The target was a bacterial N-acetyltransferase of the GNAT family, a group of enzymes that transfer acetyl groups from acetyl-CoA. Its site was formed by helices, strands and loops and included both hydrophobic and charged residues.

Target sequence: MIRIRKAKDSDFNDIWEIFHQVVKRGDTFAFDPKASKEDCSTLWMSPPVHTYVAEIQNKILGTYILRKNQPGLGAHVANAAYMVHPEARGQGIGKAMGSHSIKRARKLGFSAIQFNFVVSTNLVALQLWFKLGFKIVGTVPKAFHHTNLGLVDVYVMHRFV

Starting nanobody (VHH) sequence: QVQLVETGGGLVQPGGSLRLSCTASGYTFDDYVDNWVRQAPGKGLEWLSGIESKSGYTYYVDSVKGRFTISRDNAKNTLYLQMNSLQPDDTAVYFCARADDDDNFEYGKVYWGQGTQVTVSS

All complex structures, and the binding effects judged from them, were computed rather than measured. Residues were numbered sequentially along each chain, without an antibody numbering scheme. Each mutation was made in the binder, on the best design so far.

## Trial 1: F105E

F105E replaced a CDR3 phenylalanine that lay among target Y82, G94, A125, L128 and W129 and hydrogen-bonded through its backbone to N122. The predicted effect on binding was detrimental, and the starting design was retained. The glutamate could not be placed with confidence, but a carboxylate was probably a poor match for this largely nonpolar pocket.

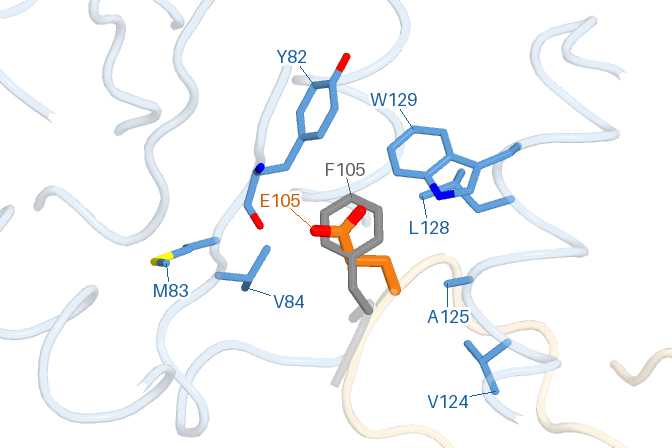
F105E is shown with target Y82, A125, L128 and W129, with the old side chain in gray, the new one in orange and target residues in blue. Here and below, any dashes link polar atoms that lie close in one sampled model; the description keeps to bonds found in a majority of the models.

## Trial 2: V33H

V33H changed a CDR1 valine that rested against target Q127. The mutation was predicted to strengthen the interaction and was carried forward. The histidine hydrogen-bonded to target Q127 and reached K131, suggesting that a longer, polar side chain suited this helix surface. Binder W47 also gained contact with target L126, and binder N104 bonded to the backbone of target H85.

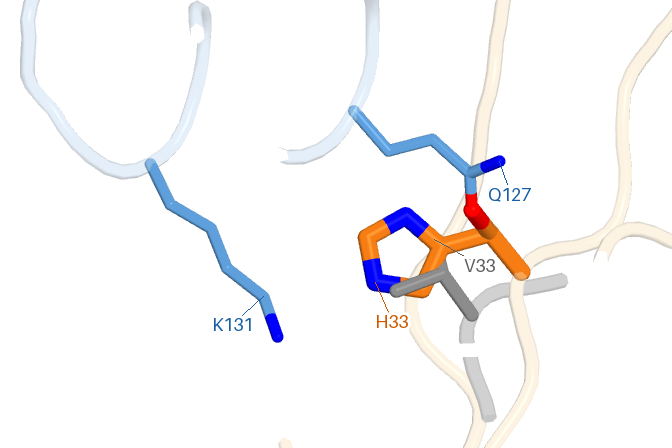
V33H is shown with target Q127 and K131.

## Trial 3: F105Y

F105Y added a hydroxyl to the ring in the pocket lined by target Y82, V84, L128 and W129. The resulting binder was a comparable predicted hit to the best design so far and was not adopted. The tyrosine stayed against target A125, L128 and W129 and hydrogen-bonded to the Y82 backbone, but lost V84 and G94. Keeping an aromatic ring apparently preserved most of the useful packing.

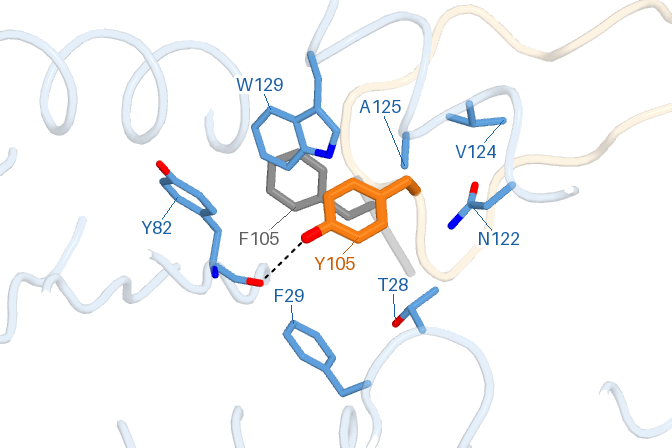
F105Y is shown with target T28, Y82, A125 and W129.

## Trial 4: D103W

D103W replaced a CDR3 aspartate that touched target G92, G94 and K95 and hydrogen-bonded to the K95 backbone. Afterward, the binder was predicted to hold the target more loosely than the best design so far. The tryptophan contacted target K95, L128 and K131, and its backbone bonded to that of G94. Target K131 lost its salt bridge with binder D101 and paired with binder E52 instead, so the hydrophobic ring may have disturbed the loop's charge pairing.

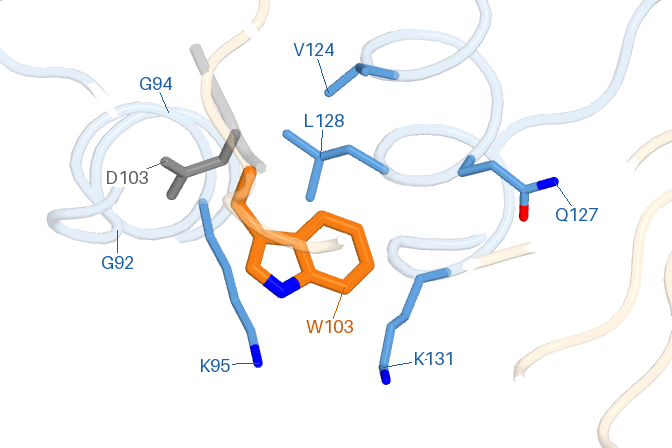
D103W is shown with target G94, K95, L128 and K131.

## Trial 5: V110Q

V110Q changed a CDR3 valine that leaned on target L123. Its computed effect on binding was favorable, and it was kept alongside V33H. The glutamine preserved that contact and added hydrogen bonds to the backbone of target T121 and L123. Its amide probably satisfied main-chain groups to which valine could not bond.

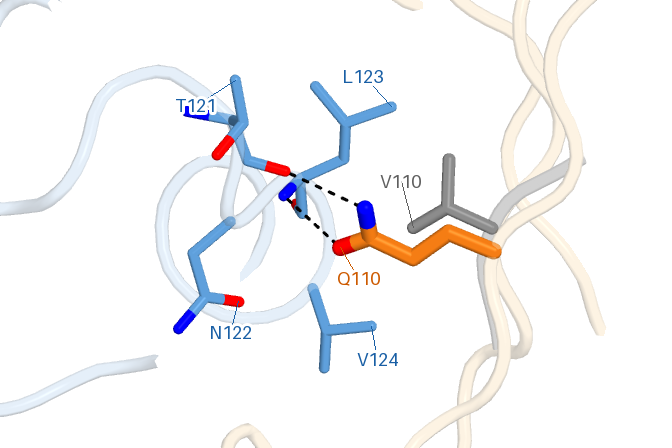
V110Q is shown with target T121, N122, L123 and V124.

## Trial 6: F29W

F29W enlarged a CDR1 residue that had no persistent contact with the target. The mutation left the modelled interaction essentially unchanged and was not kept. The tryptophan also failed to engage the target, which likely explained the result.

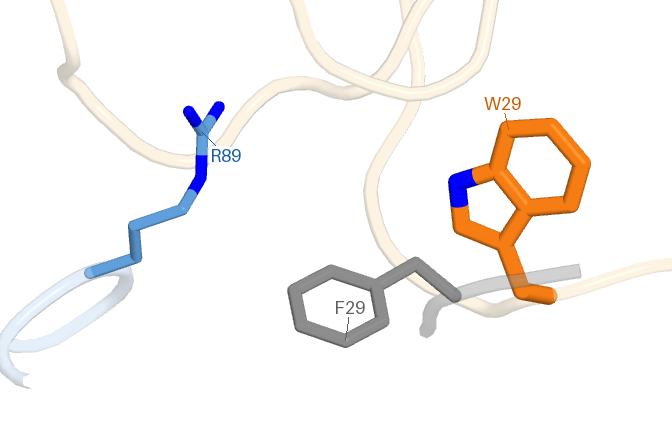
F29W is shown with target R89.

## Trial 7: D102Q

D102Q neutralized the CDR3 residue that formed a salt bridge with target R89. This binder was a far weaker predicted hit than the best design so far. The glutamine touched target G90 and made a main-chain hydrogen bond with it, but the salt bridge was gone. Neutral contacts apparently could not replace the charge pair.

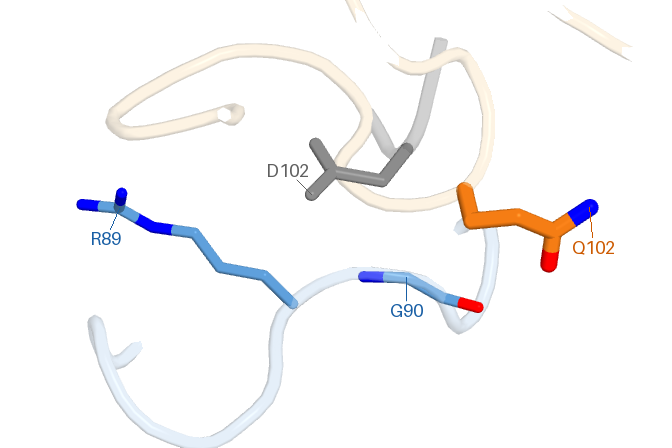
D102Q is shown with target R89 and G90.

## Trial 8: E106D

E106D shortened a CDR3 glutamate that contacted target V22 and M83 and hydrogen-bonded with R25 and the V84 backbone. The binder was expected to hold on about as tightly as the best design so far, and E106 was retained. The aspartate exchanged those interactions for a salt bridge with target R25, plausibly an even trade.

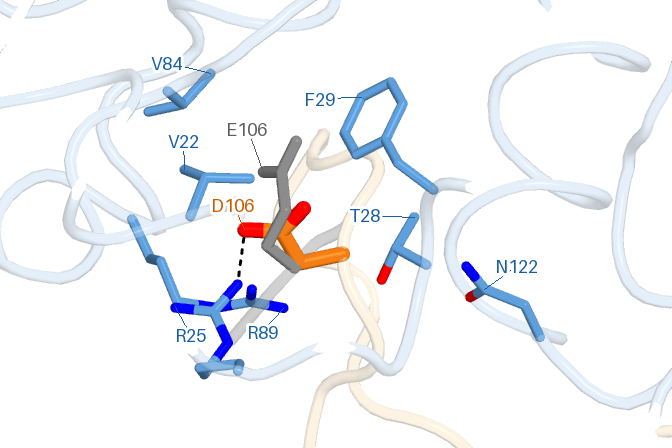
E106D is shown with target V22, R25 and V84.

## Trial 9: D103L

D103L placed a leucine where the aspartate touched target G92. The predicted effect on binding was strongly detrimental. The leucine lay against target R89, which lost its salt bridge with binder D102, and contacts gained elsewhere did not compensate. As with tryptophan, a hydrophobic residue here seemed to disrupt the ion pair of a neighboring aspartate.

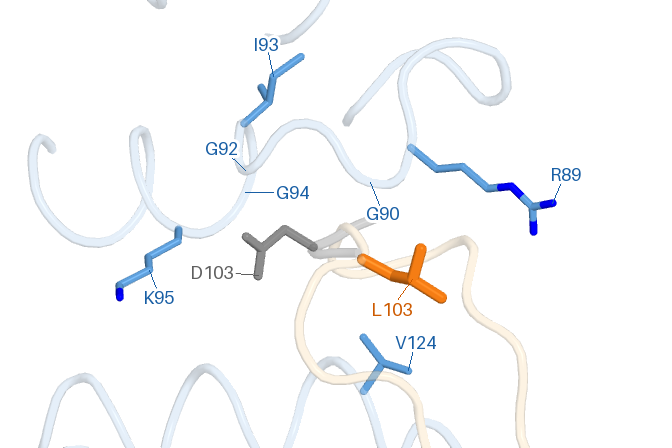
D103L is shown with target R89, G92, G94 and K95.

## Trial 10: E106N

E106N substituted a neutral amide for the glutamate beside target V22, R25, M83 and V84. It made little difference to the computed interaction and was not adopted. The asparagine kept the hydrogen bonds with target R25 and V84, added another to T28 and lost contact with M83. Together with E106D, this suggested that a polar residue sufficed here, charged or not.

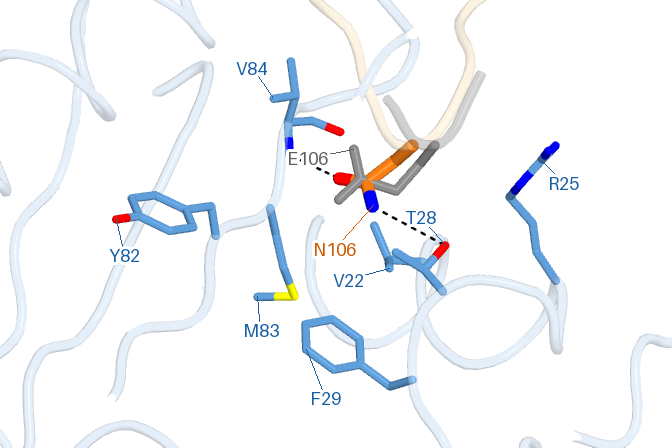
E106N is shown with target V22, R25, T28 and V84.

## Trial 11: D101E

D101E lengthened the CDR3 aspartate paired with target K131. The binder was a weaker predicted hit than the best design so far. The glutamate kept that salt bridge, but the one between binder D102 and target R89 was lost. Accommodating the extra methylene may have shifted the adjacent residue.

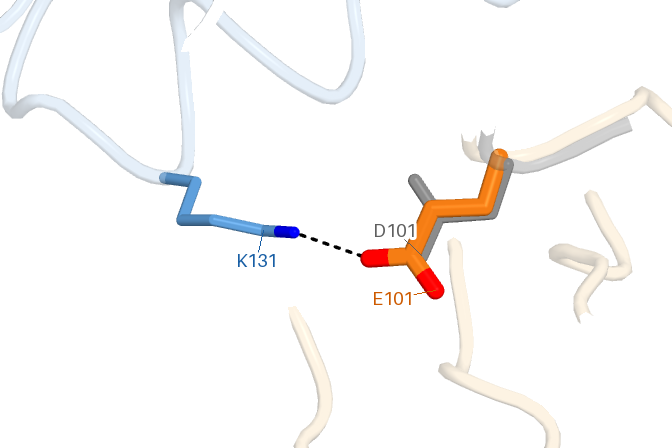
D101E is shown with target K131.

## Trial 12: Q110E

Q110E put a charge on the residue that hydrogen-bonded to the backbone of target T121 and L123. After this mutation, the modelled hold on the target was looser than that of the best design so far. The glutamate bonded to target L123 but not T121, probably because a carboxylate cannot donate a hydrogen bond as an amide can. Binder H33 also exchanged its bond to target Q127 for one to the L123 backbone, and binder W112 lost contact with target L123.

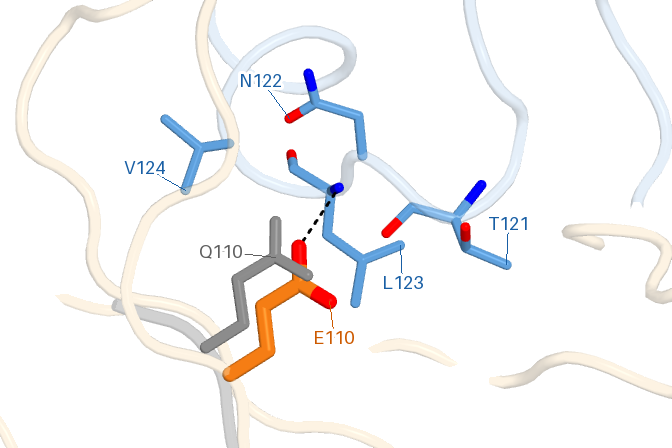
Q110E is shown with target T121, N122, L123 and V124.

## Trial 13: A99D

A99D replaced a small CDR3 residue that sat against target L123. The computed effect on binding was strongly detrimental. The aspartate touched target V124 instead, and binder D101 and D102 lost their salt bridges with target K131 and R89. A larger, charged group beside this hydrophobic patch probably displaced the loop.

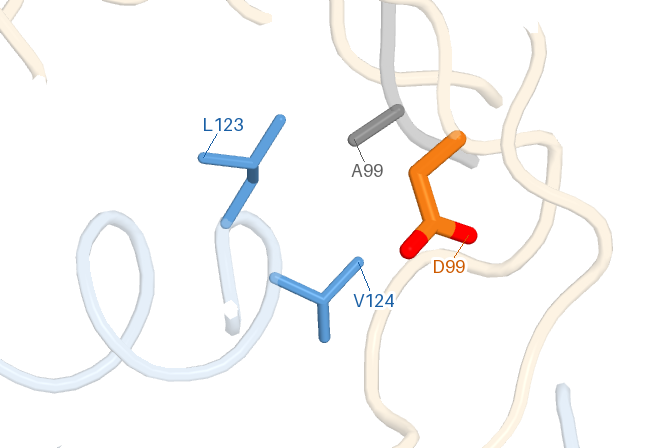
A99D is shown with target L123 and V124.

## Trial 14: A99Q

A99Q exchanged the same alanine, next to target L123, for an uncharged polar residue. It was predicted to weaken the interaction greatly. The glutamine contacted target L123 and V124 and bonded to the V124 backbone, yet binder D101 again lost its salt bridge with target K131. Charge alone therefore could not explain both results, and added bulk or polarity was the likelier cause.

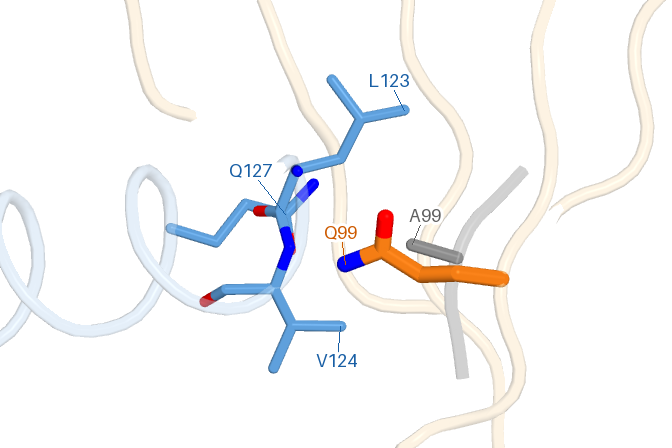
A99Q is shown with target L123, V124 and Q127.

## Trial 15: F105M

F105M put a flexible hydrophobic chain in place of the ring surrounded by target Y82, V84, G94, V124, A125, L128 and W129. The binder was a weaker computed hit than the best design so far. The methionine kept only the contact with target W129 and the backbone hydrogen bond to N122. Taken with the glutamate and tyrosine variants, this implied that the pocket favored a broad aromatic ring.

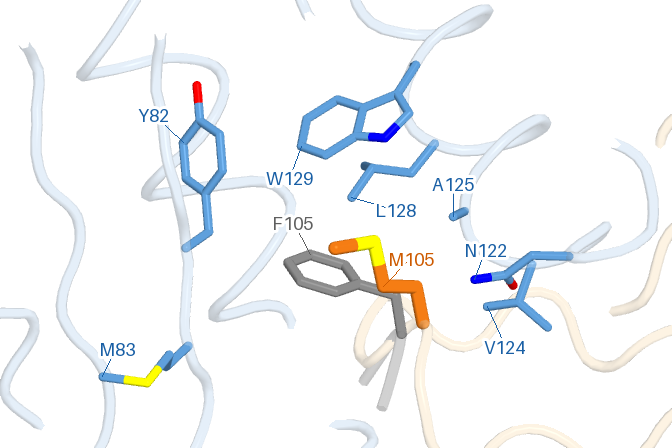
F105M is shown with target Y82, N122, L128 and W129.

## Trial 16: Y59S

Y59S removed a CDR2 ring that rested on target F130. The binder was then predicted to hold the target more loosely than the best design so far. The serine only grazed target Q127 and F130, and binder D101 lost its salt bridge with target K131. The missing aromatic contact probably contributed to the decline.

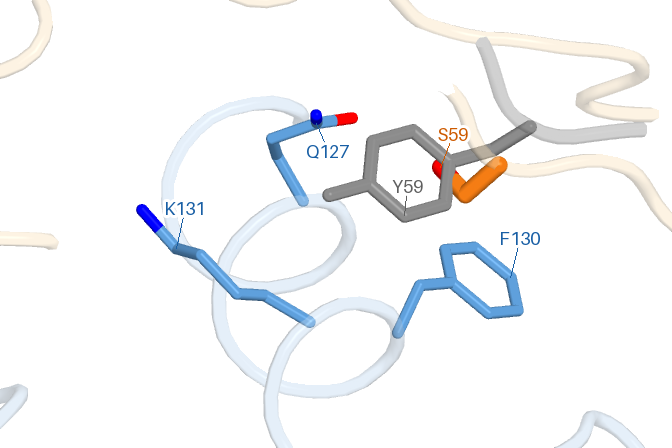
Y59S is shown with target Q127, F130 and K131.

## Trial 17: Y107E

Y107E replaced a CDR3 tyrosine that lay against target R25 and P86 and hydrogen-bonded to the Q21 backbone. The predicted effect on binding was favorable, and the mutation was carried forward with V33H+V110Q. The glutamate engaged a different part of the site, hydrogen-bonding to target H146 and, through its backbone, to N122. These polar interactions apparently outweighed the lost tyrosine contacts.

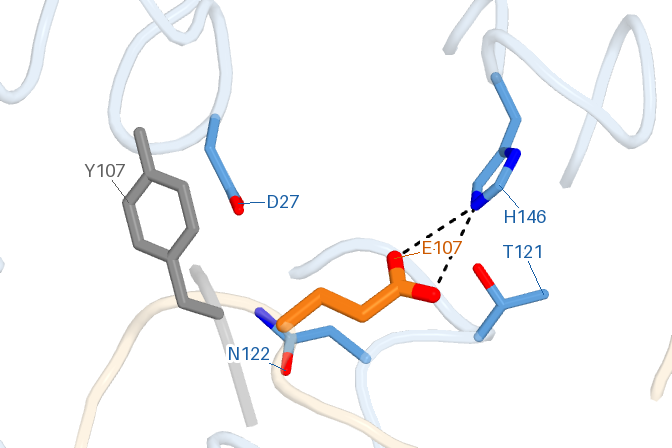
Y107E is shown with target D27, T121, N122 and H146, with the old binder laid onto the new pose.

## Trial 18: D100W

D100W introduced a large ring at a CDR3 position that only brushed target V124 and Q127. The binder was expected to hold the target about as tightly as the best design so far, and D100 was retained. The tryptophan reached target R89, as did added packing from binder D102. The contacts did not explain why no gain followed.

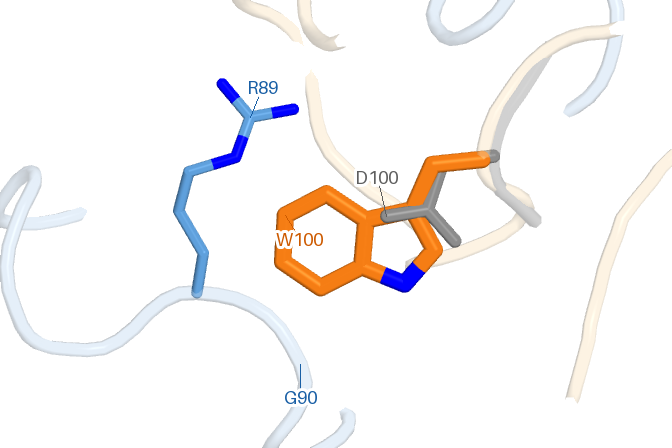
D100W is shown with target R89 and G90.

## Final design and target preferences

The best design overall was V33H+V110Q+Y107E. It was predicted to bind far better than the starting nanobody, and its interface was modelled with confidence.

Final sequence: QVQLVETGGGLVQPGGSLRLSCTASGYTFDDYHDNWVRQAPGKGLEWLSGIESKSGYTYYVDSVKGRFTISRDNAKNTLYLQMNSLQPDDTAVYFCARADDDDNFEEGKQYWGQGTQVTVSS

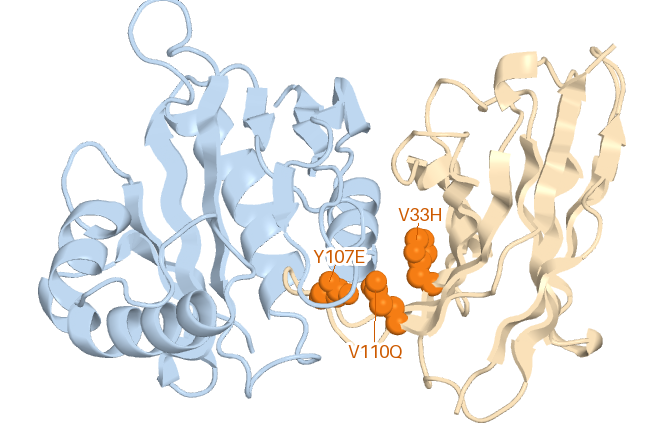
The whole final complex is shown with the target in pale blue, the binder in pale orange and the side chains of V33H+V110Q+Y107E as orange spheres.

The predictions favored an interface carried mainly by CDR3, with an aromatic ring at binder position 105 in the pocket formed by target Y82, L128 and W129. Aspartates were preferred at binder positions 101 and 102, paired with target K131 and R89, and at 103 beside them. The binder also did best with a small A99 against target L123 and an aromatic Y59 against target F130. Gains came from polar residues that found hydrogen-bond partners: binder Q110 with the backbone of target T121 and L123, binder E107 with target N122 and H146, and binder H33 with target Q127, although that last pair remained only in contact in the final model. Binder positions 29, 100 and 106 tolerated the substitutions tried.

In the binder, the predictions disfavored nonaromatic residues at 105, hydrophobic residues at 103, larger polar residues at 99, serine at 59, a carboxylate at 110, a longer acid at 101 and loss of the charge at 102. Every large predicted loss coincided with a broken salt bridge to target R89 or K131, so new contacts made at the expense of those pairs were the main thing to avoid.